Scientist: The target is antibiotic biosynthesis monooxygenase from Desulfovibrionaceae: METICVHVLFEARPGFGDRLAKVLLRLQDNSRKDSGCLQYDMHRLPDDPDQFMLYERWESQELLDAHLGAEHLAGVQKEMADVLVDKPLITIWNPLKGE

The starting nanobody, numbered sequentially, is: QVQLQESGGGLVQAGGSLRLSCAASGSISSNGLMGWYRQAPGKQRELVAVILDDTTSYADSVKGRFTISRDNAKNTVYLQMDSLRPEDTAVYYCNAFWFFNPNADYWGQGTQVTVSS

The two are predicted to dock like this:
């Protein structure tokens, strides 16, 4: 099985960064408990408090798919609907292997 | 697999109203969002309104004038646009999406709304 890497950018509506941060920290805590989660780390842009970045690593595509169907994500999506400027930008990556 | 078809666009005078409809064929997950985007000539596409269950959200430029709603029996989402202004002129797109799954992002063909002064 190959590790799946995920990079996500979030943009809160102007002035909603602190509200988004609280939601994202809850998402982080819950996602780290989901089976197959190897890494799930939220970051905030230093010069724009309304922009955030998430980096994820998962043991397999199957476990990532199970995470995407988890009930705690559905709750987070409802909270984010009034806070985000637009859809998060999500990209999927493979690890770059040496040797 | 979801197909979306918009209708209800047209030419209207400033201060008037239009109601856009978006009929969905296929199954949208209970956690999926539906909404409306618009793109005016020479401008970036912008989010206008979204609905998920009982939760609605609007761009600041349309709050108080536009209302998003849905009829689950008809699998249809509506955008009621009141107090229209010339700056509301754009192609309006229906969109069904999920914040955490980039492969679940479906678009209609768009419907033109033109607001004359």
């Amino acid at each position: 099985m190959e590790t799946i890497c995920v990079h996500v950018l979030f943009e809160a509506r102007p002035g909603f960064g602190d509200r988004l941060a609280k939601v994202l920290l809850r998402l982080q805590d819950n996602s780290r408990k989901d089976s197959g989660c190897l890494q799930y780390d939220m970051h905030r842009l230093p010069d724009d408090p309304d922009q955030f970045m998430l980096y994820e690593r998962w043991e397999s595509q199957e476990l990532l798919d199970a995470h995407l169907g988890a009930e705690h994500l559905a709750g987070v999506q409802k909270e984010m609907a009034d806070v985000l400027v637009d859809k998060p930008l999500i990209t999927i990556w493979n690890p770059l292997k040496g040797e | 697999q979801v197909q979306l078809q918009e209708s209800g666009g047209g030419l209207v005078q400033a201060g008037g109203s239009l109601r856009l409809s978006c009929a969905a064929s296929g199954s949208i997950s209970s956690n999926g969002l539906m909404g409306w985007y618009r793109q005016a000539p020479g401008k970036q596409r912008e989010l206008v309104a979204v609905i998920l269950d009982d939760t609605t959200s609007y761009a600041d430029s349309v709050k108080g004038r536009f209302t998003i709603s849905r009829d689950n029996a008809k699998n249809t989402v509506y955008l009621q646009m009141d107090s229209l202004r010339p700056e509301d002129t754009a192609v309006y797109y229906c969109n069904a999406f999920w914040f955490f799954n980039p492969n679940a992002d479906y678009w209609g063909q768009g419907t033109q709304v033109t607001v004359s002064s």

Colleague: All structures and outcomes here come from computer prediction, not laboratory measurement.

Scientist: The first mutant is N31H+S57H+F99V+P102L. On the target, N31 touches A74 and Q77, S57 hydrogen-bonds to A81's backbone, F99 nestles among Q77, M80, A81, L84, K87 and P88, and P102 meets I90. Is it predicted to hold on more firmly than our template, the starting design?

Colleague: No, far less firmly, the prediction says. No reliable placement emerges. Valine may be too small for F99's space, though any replacement could contribute.

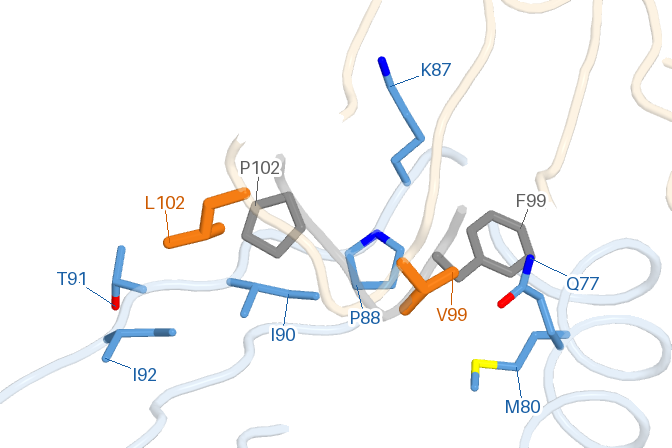
F99V and P102L near target M80, P88 and I90, with old side chains gray, new ones orange and target residues blue. Dashes in these pictures mark polar contacts in a single prediction; the discussion ignores those that don't recur across predictions.

Scientist: L52E+F99L+P102L+D105Q also alters L52, against target Q77 and K78, and D105, salt-bridged to target K87. It is predicted to bind about like the template: true or false?

Colleague: False; predicted binding is much worse, and its position is uncertain. Losing an aromatic ring and a charge pair could both hurt.

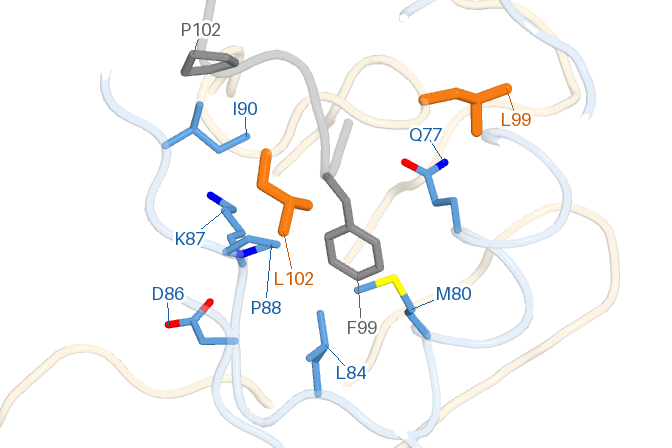
F99L and P102L, overlaid on the template's pose, near target M80, P88 and I90.

Scientist: In D53E+S57N+W98K, the original D53 pairs with target K78, S57 bonds to A81, and W98 lies against A74 and Q77. Would you anticipate a drop in predicted binding?

Colleague: Yes, predicted binding is weaker. N57 bonds to target R13 instead, while E53 and K98 only graze K78 and Q77. A looser grip on that helix may explain it.

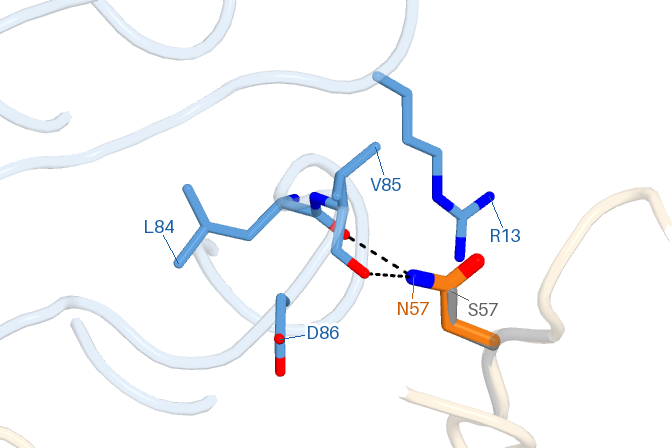
S57N near target R13 and L84, with the old binder overlaid on the new pose.

Scientist: I'm considering ordering S57F+F97L+P102W. Those positions currently meet target A81, K87 and I90, respectively. Better or worse?

Colleague: Worse; predicted binding drops steeply. There is no trustworthy pose, but the bulky newcomers might crowd the interface.

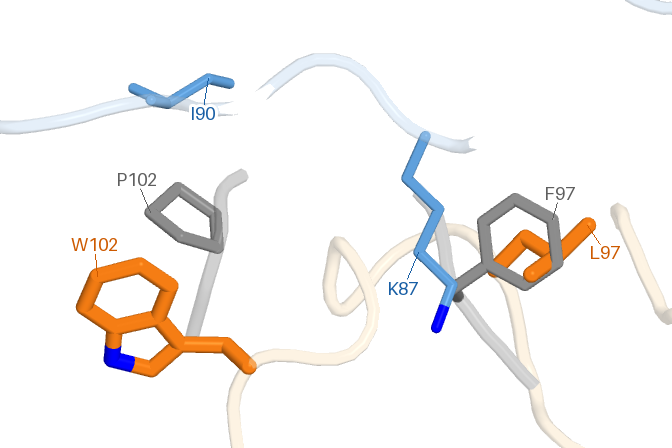
P102W and F97L, overlaid on the template's pose, near target K87 and I90.

Scientist: What does G32V+D53E+F100L do? G32 brushes target Q77, D53 pairs with K78, and F100 fills a pocket of F10, L27, L73, V76, Q77 and M80.

Colleague: Nothing notable; the modelled interaction holds, and the template stays. V32 has no lasting contact, E53 keeps the salt bridge, and L100 reaches target F10, L27, L73 and M80. This greasy pocket apparently needs no aromatic ring.

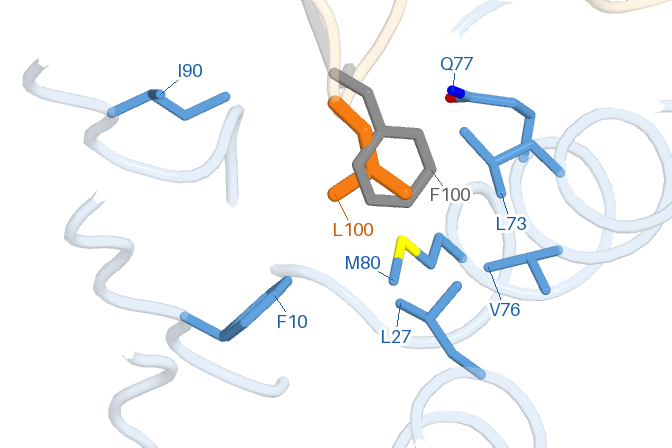
F100L among target F10, L27, L73 and M80.

Scientist: Would S29P+W98K+F100L be expected to hold more firmly? S29 has no regular partner, W98 covers target A74 and Q77, and F100 occupies the pocket.

Colleague: Yes, more firmly in the prediction, so this becomes the template. P29 stays clear, K98 skims target L68 and Q77, and L100 meets F10, L27 and M80. These contacts don't explain the gain, though proline might stiffen its loop.

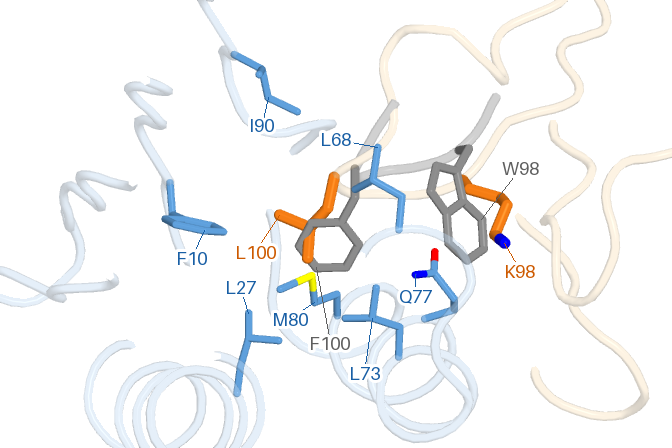
F100L and W98K near target F10, L27, L68 and Q77.

Scientist: Take L52I+Y58I+N95M+N101R. L52 touches target Q77 and K78, Y58 makes a backbone hydrogen bond with R13, N95 bonds to K87, and N101 touches L68. Is it true that modelled binding is about equal?

Colleague: False; it is computed to be far worse, with no dependable pose. Methionine cannot reproduce N95's hydrogen bond, which is one possible cause.

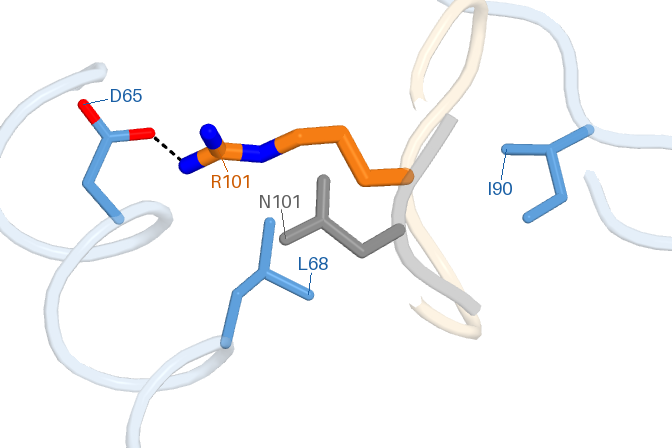
N101R near target D65, L68 and I90.

Scientist: For G32V+D53E+S57N, G32 has no lasting contact, D53 pairs with target K78, and S57 bonds to R13 and A81's backbone. Is it expected to bind less well than the template?

Colleague: Yes, it is predicted to bind much less well. E53 keeps its salt bridge, but N57 only brushes target R13, A81 and L84, and binder Y58 loses its bond to R13. That edge seems poorly anchored in this combination.

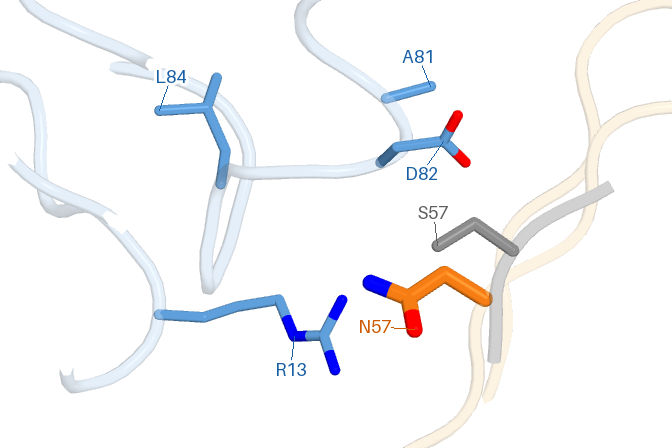
S57N near target R13, A81, D82 and L84.

Scientist: Suppose I order L52Y+T55Y+L100H+P102W. L52 and T55 flank target K78, L100 sits in the pocket, and P102 rests on I90. Better or worse?

Colleague: Far worse by prediction, and it finds no convincing position. Polar histidine probably suits the pocket poorly, and the other rings may crowd their neighbours.

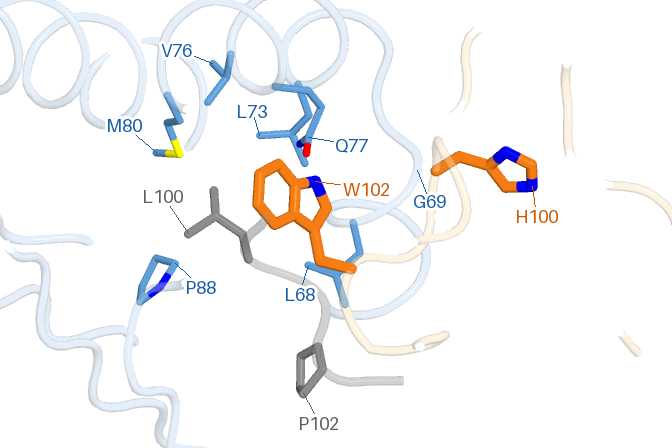
L100H and P102W, overlaid on the template's pose, near target L73, M80 and P88.

Scientist: Y58 bonds to target R13, K98 skims L68 and Q77, and D105 pairs with K87. What does Y58Q+K98H+D105R do?

Colleague: It greatly loosens the predicted interaction, leaving the pose unresolved. Arginine would put a positive charge by target K87, so repulsion is plausible.

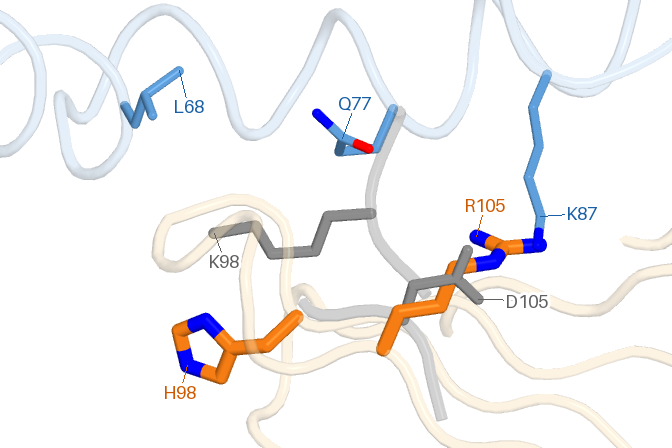
D105R and K98H, overlaid on the template's pose, near target L68, Q77 and K87.

Scientist: Would G32V+L33A+T55V+S57N be expected to grip more firmly? G32 has no partner, L33 touches target Q77, T55 touches K78, and S57 bonds to R13 and A81.

Colleague: Yes, the modelled grip is firmer, and this is the new template. V32 and A33 make no lasting contact. V55 settles against target A81 and D82, and N57 bonds to their backbones while touching R13. Binder D54 gains a salt bridge to target K78. Since G32V and S57N also appear in a mutant predicted to be much weaker, the surrounding residues probably matter.

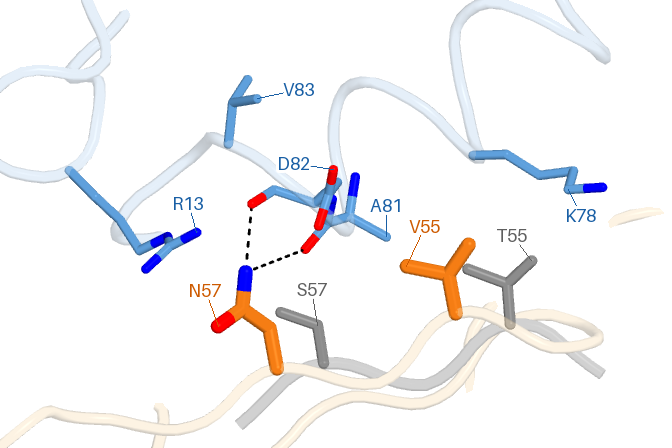
S57N and T55V near target R13, K78, A81 and D82.

Scientist: In V50L+D54N+F97M, V50 grazes target A81, D54 pairs with K78, and F97 lies along K87. It matches the template: true or false?

Colleague: False; predicted binding is much worse. L50 presses on target A81 and M97 still meets K87, but N54 offers K78 only a hydrogen bond. Binder N57 also loses target D82, and binder Y37 loses K87. The missing charge may contribute.

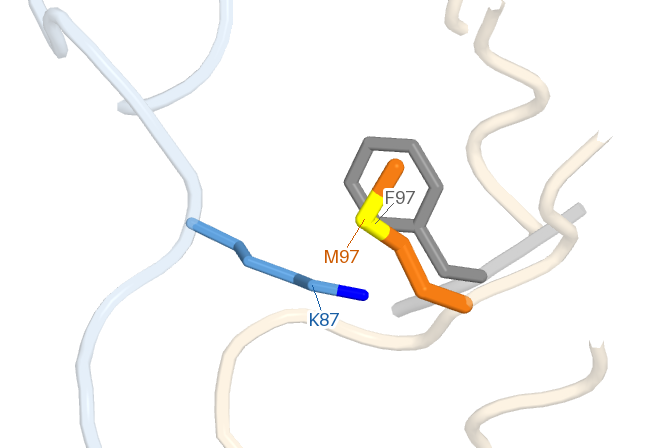
F97M beside target K87.

Scientist: D54W+N57I+F97W+L100M alters the partners of target K78, the A81 and D82 backbone, K87 and the pocket. Do you anticipate that predicted binding falls?

Colleague: Yes, computed binding is far weaker. W54 loses contact, I57 merely rests on target A81, W97 stays by K87, and M100 shifts to V8 and F10. Giving up the salt bridge and hydrogen bonds likely costs something.

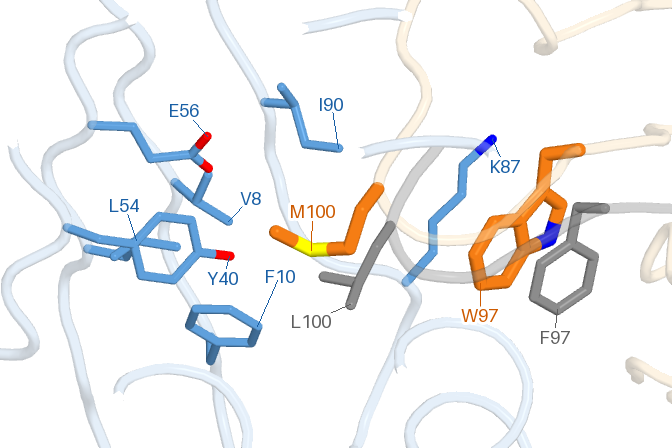
L100M and F97W near target V8, F10 and K87.

Scientist: How about ordering N57S+N95T+F99Y+L100F? N57 holds target A81 and D82, N95 bonds to K87, F99 lies between Q77 and P88, and L100 fills the pocket. Better or worse?

Colleague: Much worse, as computed. Y99 keeps the same partners and F100 touches more of the pocket, but S57 bonds only to target A81 and T95 loses K87. Those polar losses may matter, as might tyrosine's hydroxyl in greasy surroundings.

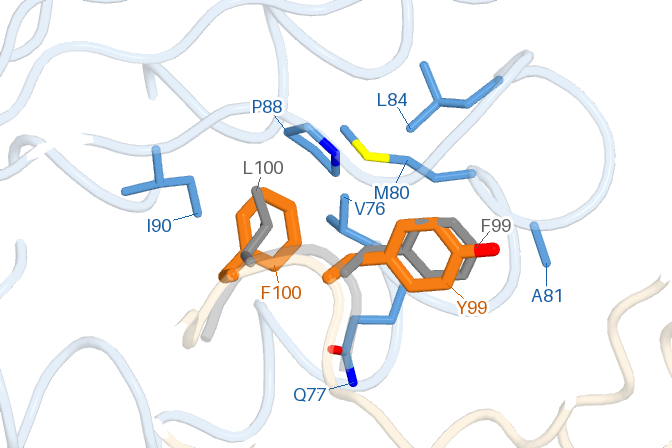
F99Y and L100F near target V76, M80, L84 and P88.

Scientist: What does V55S+N57E+L100I do? V55 covers target A81 and D82, N57 bonds to their backbones, and L100 touches F10, L27, L73 and M80.

Colleague: It sharply loosens the modelled interaction. S55 hardly reaches target D82, I100 loses F10, and E57 pairs with R13 but approaches negative D82. Binder D54's salt bridge also goes. Repulsion and thinner packing probably outweigh the new pair.

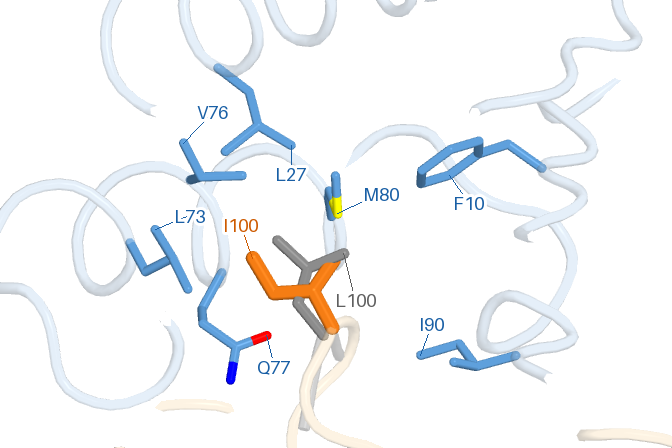
L100I among target F10, L27, L73 and M80.

Scientist: Would N31D+D53E+A104I be expected to hold more firmly? N31 touches target A74, D53 touches K78 without a salt bridge, and A104 has no regular partner.

Colleague: Yes, it is predicted to hold more firmly and becomes the template. D31 and I104 make no lasting contact, while E53 forms a salt bridge with target K78, and binder L100 gains a backbone hydrogen bond with target Q77. Glutamate's reach may help here, although earlier mutants carrying it bring no predicted gain.

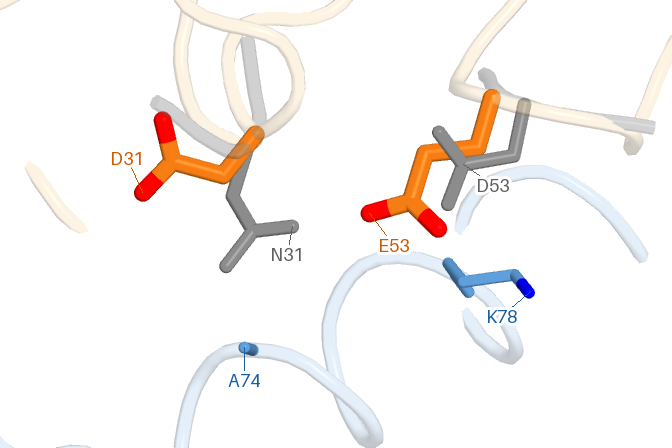
D53E and N31D near target A74 and K78.

Scientist: Which design is best overall?

Colleague: That last mutant, with a confidently modelled interface and far better predicted binding than the start: QVQLQESGGGLVQAGGSLRLSCAASGSIPSDVAMGWYRQAPGKQRELVAVILEDVTNYADSVKGRFTISRDNAKNTVYLQMDSLRPEDTAVYYCNAFKFLNPNIDYWGQGTQVTVSS

It carries S29P, N31D, G32V, L33A, D53E, T55V, S57N, W98K, F100L and A104I.

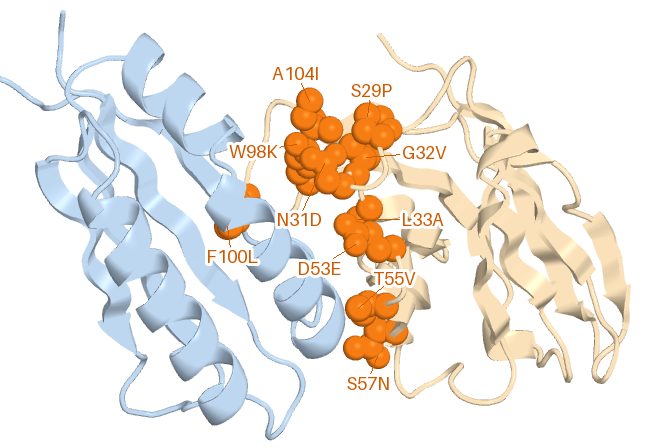
The final complex, with the target pale blue, the binder pale orange and side chains differing from the start as orange spheres.

Scientist: What does this target want from a binder?

Colleague: Replacements always come in groups, so individual preferences are inferences. The predictions favor a hydrophobic centre in CDR3: F99 against target M80, L84 and P88, leucine or phenylalanine at 100 in the F10/L27 pocket, and P102 on target I90.

Around it, they favor acidic E53 and D54 facing target K78, while target K87 is met by acidic D105, hydrogen-bonding N95 and aromatic F97. Binder Y37 bonds to target D86. Small, hydrophobic V55 and neutral, polar N57 together suit the helix end at target A81 and D82.

They discourage shrinking F99, enlarging P102, putting a polar residue at 100, removing the charges at 54 or 105, and placing an acid at 57 beside target D82.